A glutamate on a helix, two places along from a loop proline, offers a negative charge amid the largely nonpolar side chains around it. It belongs to the target, a DUF3024 domain-containing protein from Vibrio, which is paired here with a 70-residue minibinder. All structures and binding effects below are inferred by computation, not observed.

Target: MSVVNLILHQLEKAAELACHRRNQNLPFEVGTANYAVVEQGVVFMQNHYKMDSNHSDYSSVVAKITYTEHPLYWSLWLRQETQGTETWIPYEYLSGSRTLKEVIEVVVMDPHNSIWFQK

Starting binder: QLPPNARPIRRFPANSAEASRRGERRARRRAARLRARGFRLEVRRFEEDGEPYVGVYYLGMTPARLRRMQ

Backbone model:
């Protein structure tokens, strides 16, 4: 069976647009936003450039959006390191929503500077 | 305001008195230009592998800039 996952496709398009909006609106020194598709969601990364060359120095996984289908619900998670172990924690200001646009806007705006934080 | 593990978005060498003065001026000028665009910055000295630097640290957007992006 050839399966086109319409929900994941919607999310992928939204994530692509979100990364584009951030890359158009932030200084290049902050790094560039990118994403990758995973089984039931997308993972966001930020590429950081070395200050004396425009080569990416490293990439950091910063956040992910996952979803469920019963009911359709979008969850926002931040990557956190605790005692050398990296985990996913819910975003405290909006852990999820029935509306993808609401989650995407939070990812784009990052109003508390805590989603794309540089470590 | 900065977490203890924050990394700078720009750094300038500070490995001599002259480099330190140049680095401080450059860092403060870059921070001022970014503040004018609605970003929040901090200039702070740090060391990496025993080498001194002046760093520019990104603290996020001002509320006014966030409103403009909505």
């Amino acid at each position: 069976m050839s399966v086109v996952n319409l929900i994941l496709h919607q999310l992928e398009k939204a994530a692509e647009l979100a990364c584009h909006r951030r890359n158009q609106n932030l200084p290049f020194e902050v790094g560039t936003a990118n994403y990758a598709v995973v089984e039931q969601g997308v993972v966001f990364m930020q590429n950081h450039y070395k200050m004396d060359s425009n080569h990416s120095d490293y990439s950091s996984v910063v956040a992910k959006i996952t979803y469920t289908e019963h009911p359709l619900y979008w969850s926002l998670w931040l990557r956190q390191e605790t005692q050398g172990t990296e985990t996913w924690i819910p975003y405290e200001y909006l852990s999820g929503s029935r509306t993808l646009k609401e989650v995407i806007e939070v990812v784009v705006m990052d109003p508390h500077n805590s989603i794309w934080f540089q470590k | 305001q900065l977490p203890p593990n924050a990394r700078p978005i720009r750094r300038f060498p500070a490995n001599s008195a002259e480099a330190s003065r140049r680095g401080e001026r450059r860092a403060r000028r870059r921070a001022a230009r970014l503040r004018a665009r609605g970003f929040r910055l901090e200039v702070r000295r740090f060391e990496e592998d025993g080498e001194p630097y002046v760093g520019v640290y990104y603290l996020g957007m001002t509320p006014a800039r966030l409103r403009r992006m909505q």

Every swap is made in the binder. Each variant is built from, and compared with, the incumbent, meaning the best design so far.

## Variant 1

Is Pro8 to Val predicted to weaken binding? No, to strengthen it, and Val8 is carried forward.

Neither side chain holds a steady target contact, but nearby residues rearrange. Binder Asn5 gains a hydrogen bond to the backbone of target Asn113, and Ile9 reaches target Val30. Binder Arg7 leaves target Tyr58 for Phe117, which binder Pro3 and Ala6 release. Valine suits a strand better than proline, so it may help by settling the first strand.

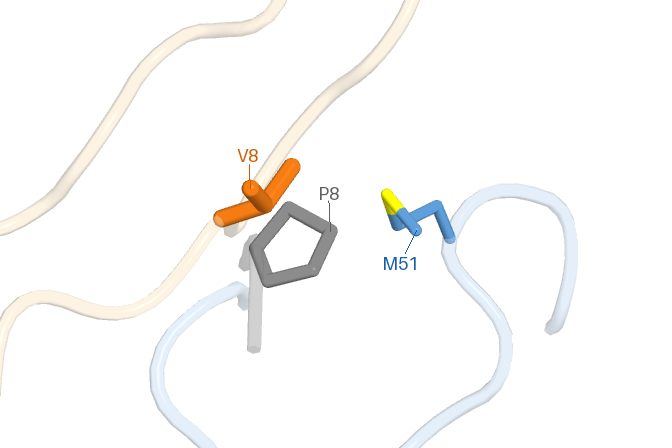
Pro8 to Val near target Met51, with the old side chain in gray, the new in orange and the target in blue. The close-ups each come from a single predicted structure, whose polar contacts are dashed; the text follows the consensus of the predictions, so the two can differ.

## Variant 2

With Asn5 to Val, Ile9 to Tyr, Met61 to Leu and Arg65 to His, would predicted binding get stronger? No, it would weaken greatly, and the incumbent stays.

No reliable bound arrangement emerges. The swaps put at risk Asn5's hydrogen bond to target Asn113, Arg65's to target Asn25, and packing on target Leu26, Glu29 and Val30. Valine's side chain cannot hydrogen-bond, but no swap can be blamed alone.

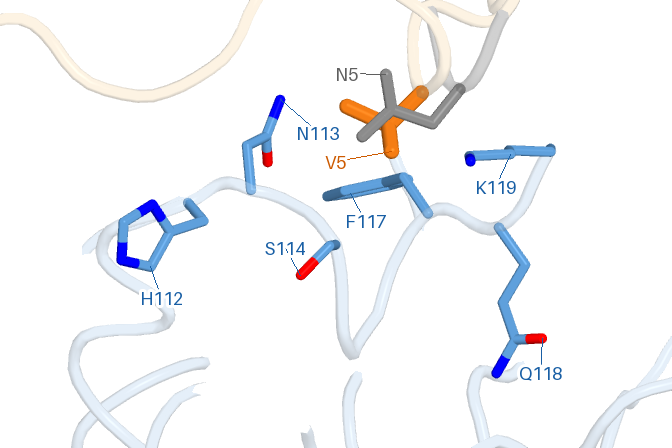
Asn5 to Val beside target Asn113, Ser114 and Phe117.

## Variant 3

Should Leu66 to Met count as a predicted downgrade? No, an upgrade, and Met66 is kept.

Both residues rest on target Met109 and Pro111 from the binder's second helix, and binder Met61 now reaches Met109 too. A flexible, unbranched side chain plausibly fits this nonpolar patch while leaving room for its neighbour.

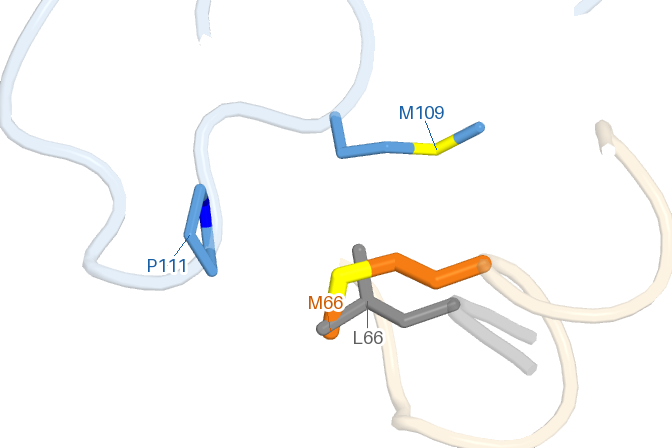
Leu66 to Met against target Met109 and Pro111.

## Variant 4

What is the expected outcome of Met66 to Phe? Probably diminished binding, so Met66 stays.

The ring still meets target Met109 and Pro111. Binder Arg11 gains target Met51, and binder Met69 gains Arg22 and Val108. However, binder Met61 loses Met109, Arg10 loses its salt bridge to target Glu29, and Arg65 loses a hydrogen bond to target Asn25. The rigid ring may shift the binder's seating.

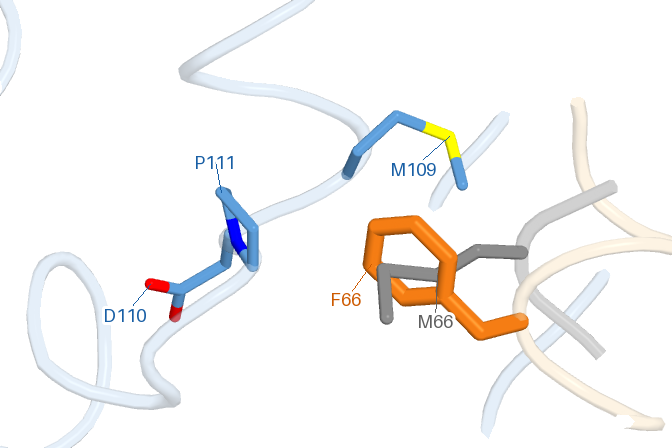
Met66 to Phe beside target Met109, Asp110 and Pro111.

## Variant 5

How do Arg30 to His, Leu59 to Phe, Gly60 to Ala and Met66 to Tyr affect the modelled bound state? It is severely destabilised, and the swaps are dropped.

The complex cannot be placed with confidence. Histidine, short and mostly neutral, is a poor substitute in Arg30's salt bridge to target Glu29. Positions 59 and 60 adjoin target Asn113, and 66 again receives a ring. Any of these could contribute.

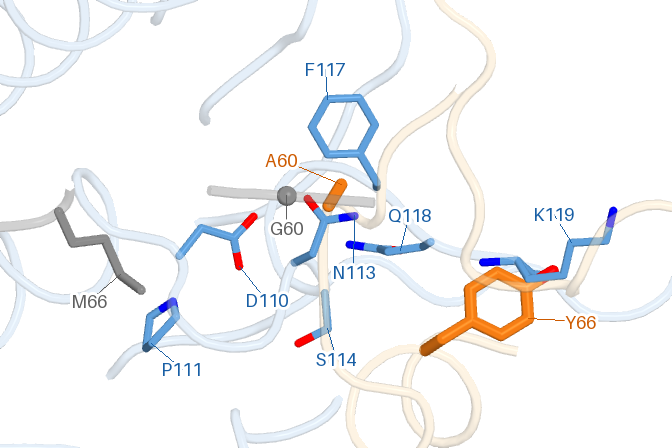
Gly60 to Ala and Met66 to Tyr, laid onto the incumbent's pose near target Pro111, Asn113 and Ser114.

## Variant 6

Is the Tyr58 to Asn variant predicted to bind more tightly or more loosely? Far more loosely, so Tyr58 stays.

From the third strand, binder Tyr58 lies against target Val30 and Phe117, and with asparagine no dependable pose remains. This swap stands alone, suggesting that a small polar side chain cannot replace the broad ring spanning those nonpolar residues.

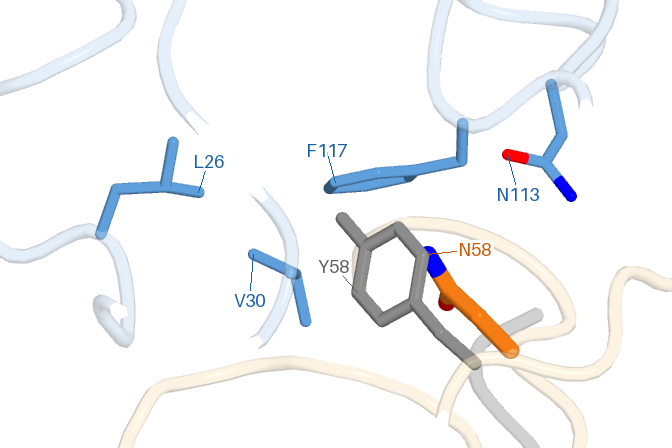
Tyr58 to Asn among target Leu26, Val30, Asn113 and Phe117.

## Variant 7

Do Ile9 to Phe, Arg11 to Met, Tyr58 to Val and Leu59 to Gln weaken predicted binding? Yes, by a wide margin, and none is kept.

No trustworthy pose is found. Removing Arg11 should relieve repulsion from target Lys50, but Ile9's fit against target Glu29 and Val30 is altered and Tyr58's ring is gone. That last loss could suffice, judging by variant 6.

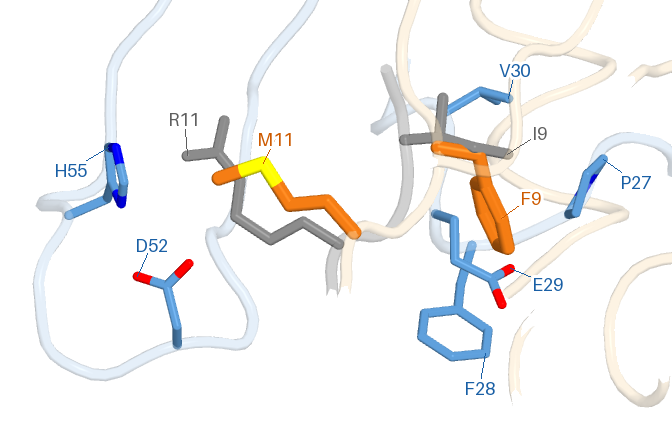
Ile9 to Phe and Arg11 to Met, laid onto the incumbent's pose near target Glu29, Val30, Asp52 and His55.

## Variant 8

If the binder carried Phe39 to Ser, would its computed binding strengthen? No, it would fall sharply, and the incumbent stands.

Phe39, on the second strand, covers target Leu26 and Pro27, whereas serine only grazes Pro27. This part of the target appears to need nonpolar bulk.

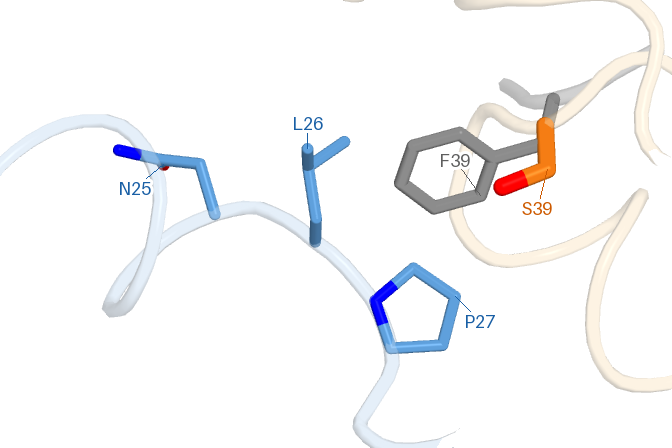
Phe39 to Ser opposite target Asn25, Leu26 and Pro27.

## Variant 9

Are Glu24 to Arg, Phe39 to Leu, Val54 to Ala and Arg65 to Leu together a predicted downgrade? No, an upgrade, and all four are carried forward.

Leu39 gives up target Leu26 but holds Pro27, which binder Arg37 now also meets. Leu65 forfeits the hydrogen bonds to target Asn25 and merely brushes it and Leu26. Positions 24 and 54 have no steady target contact before or after. The contacts do not explain the gain or credit any one swap, but position 39 evidently need not be aromatic.

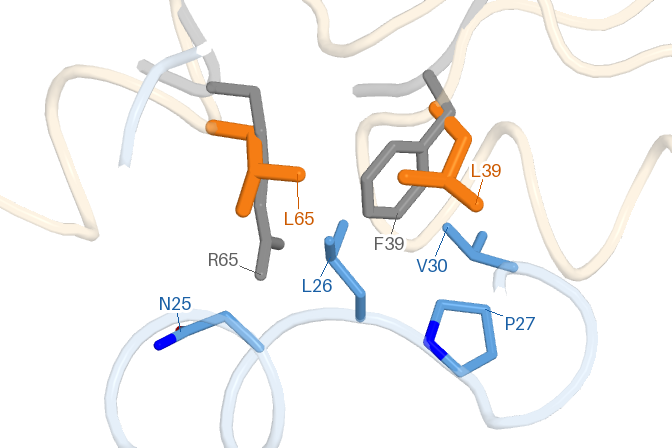
Phe39 to Leu and Arg65 to Leu near target Asn25, Leu26 and Pro27.

## Variant 10

What should we expect from Arg7 to Trp, Leu39 to Asp, Leu59 to Pro and Leu65 to Ile? Probably much diminished binding, so the incumbent remains.

The binder finds no convincing placement. Arg7 had lain along target Phe117 and Lys119 and hydrogen-bonded to the backbone of Gln118. Aspartate brings charge to target Pro27, and proline may distort the backbone that bonds to target Asn113. These possible causes cannot be separated.

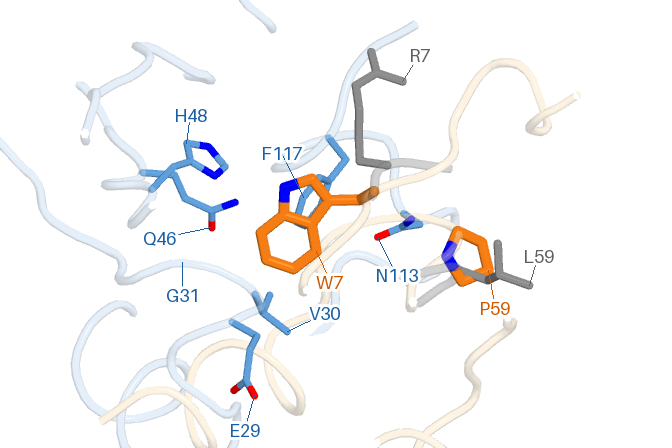
Arg7 to Trp and Leu59 to Pro, laid onto the incumbent's pose near target Val30, His48, Asn113 and Phe117.

## Variant 11

How do Arg7 to Tyr, Arg11 to Trp, Arg30 to Ile and Met66 to Val affect the predicted complex? It is strongly destabilised, and all are discarded.

Tyr7 keeps target Phe117 but trades Gln118 and Lys119 for packing and a hydrogen bond with His48. Trp11 moves from target Asp52 and His55 to Lys50 and Met51. Ile30 cannot form the salt bridge to target Glu29, and Val66 loses target Pro111 and scarcely reaches Met109. Binder Arg10 also lets go of Glu29 and Met51, and Asn5 of target Asn113. The new ring contacts apparently cannot repay such widespread losses.

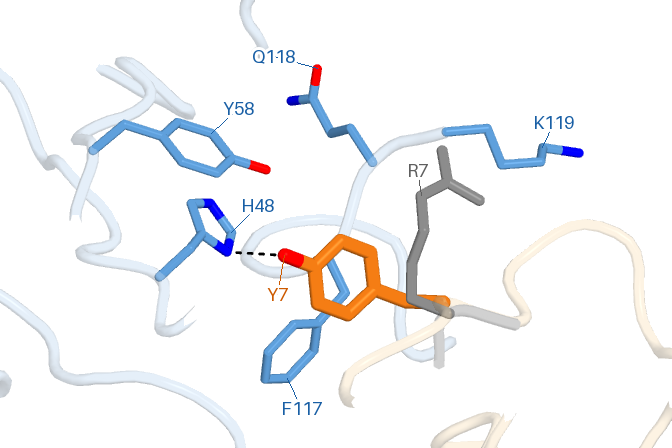
Arg7 to Tyr near target His48, Phe117, Gln118 and Lys119.

## Variant 12

Does Ser16 to Thr make modelled binding tighter or looser? Neither; it is about the same, and Ser16 stays.

This loop position makes no lasting target contact with either residue, so the added methyl group presumably matters little.

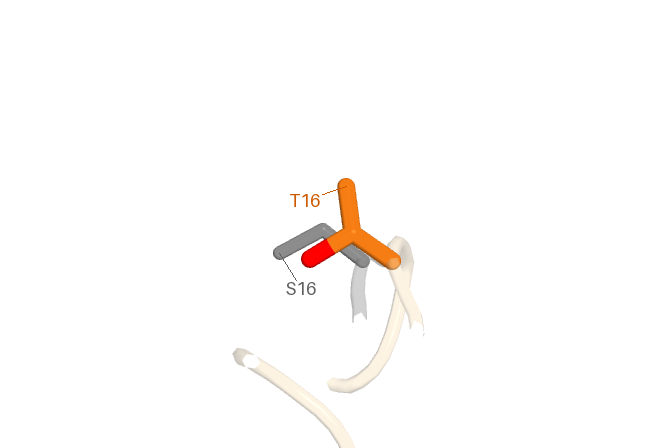
Ser16 to Thr, with no target residue close enough to draw.

## Variant 13

Do Arg11 to Ala, Tyr58 to Ala, Met66 to Leu and Met69 to Leu weaken predicted binding? Yes, drastically, and the incumbent holds.

No credible pose survives. The alanines remove Arg11's hydrogen bond to target His55 and Tyr58's cover of target Val30, Asn113 and Phe117. Both methionines had rested on target Met109. The missing ring is again a likely cause, though not an isolated one.

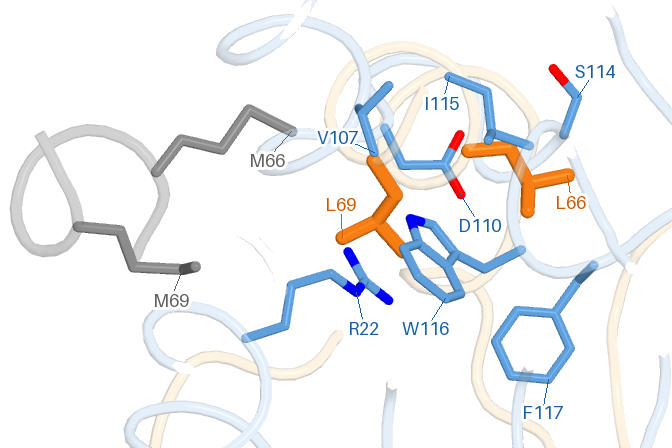
Met69 to Leu and Met66 to Leu, laid onto the incumbent's pose near target Arg22, Val107 and Asp110.

## Variant 14

With Leu41 to Ile, would predicted binding get stronger? No, it would stay about the same, and Leu41 is retained.

Neither isomer engages the target steadily from this spot on the second strand, which fits the lack of effect.

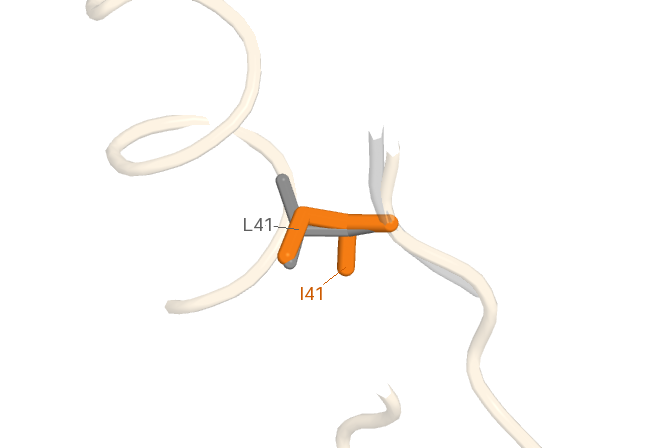
Leu41 to Ile, with no target residue within drawing range.

## Variant 15

Are Ile9 to Lys, Leu59 to Val, Gly60 to Val and Gln70 to Glu a predicted downgrade? Yes, a large one, and they are set aside.

The bound arrangement becomes uncertain. Lysine might pair with target Glu29, but replaces nonpolar packing on Val30. Valine at 60 may crowd target Asn113, and Glu70 puts charge beside target Met109. Their separate effects are unknown.

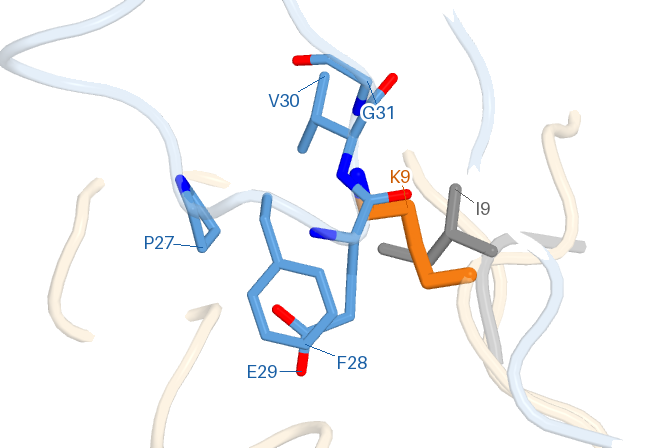
Ile9 to Lys, laid onto the incumbent's pose near target Pro27, Glu29 and Val30.

## Variant 16

What is the expected outcome of Gln1 to Asn? Probably unchanged binding, so Gln1 stays.

Both amides sit at the tip of the chain without a steady target contact, so shortening the side chain likely changes little.

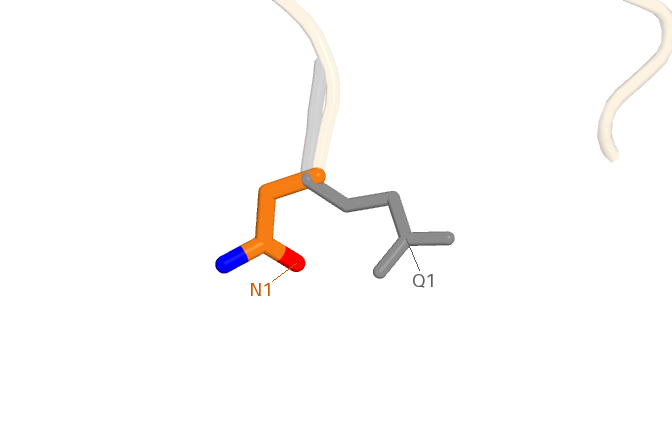
Gln1 to Asn, with no target residue near enough to show.

## The resulting design

The best design is variant 9, carrying Pro8 to Val, Glu24 to Arg, Phe39 to Leu, Val54 to Ala, Arg65 to Leu and Leu66 to Met. It is predicted to bind far better than the start, with a confidently modelled interface.

Final binder: QLPPNARVIRRFPANSAEASRRGRRRARRRAARLRARGLRLEVRRFEEDGEPYAGVYYLGMTPALMRRMQ

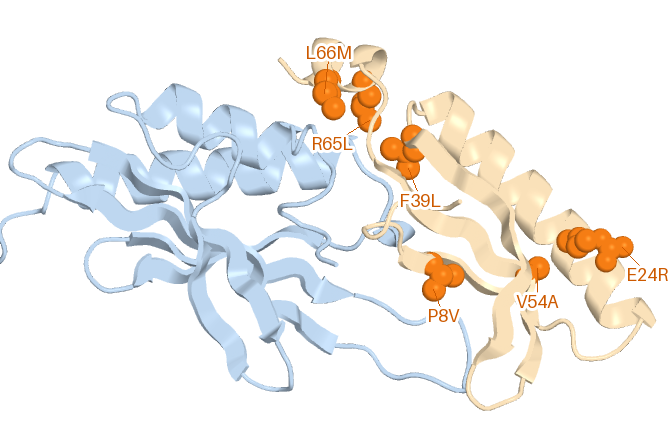
The final complex, with the target pale blue, the binder pale orange and side chains that differ from the start as orange spheres.

## What this target wants

The predictions favor nonpolar cover at three places. Binder Tyr58 lays a broad ring across target Val30 and Phe117. Leucine or phenylalanine at binder position 39 covers target Pro27, alongside Leu34 and Arg37. At binder position 66, methionine suits target Met109 and Pro111 better than leucine or phenylalanine, with Met61 and Met69 also meeting Met109. On the first strand, valine is favored over proline at position 8.

The favored design also pairs binder Arg10 and Arg30 with target Glu29, and packs Ile9 on Glu29 and Val30. Binder Asn5 and the backbone of Leu59 hydrogen-bond to target Asn113, while Arg7 engages the target's tail and Arg11 its His55. None of these was swapped alone, so their individual worth is less certain.

The predictions argue most clearly against small polar residues at binder positions 39 and 58, and against phenylalanine at 66. Conservative swaps at positions 1, 16 and 41, which lack steady target contacts, bring no predicted gain.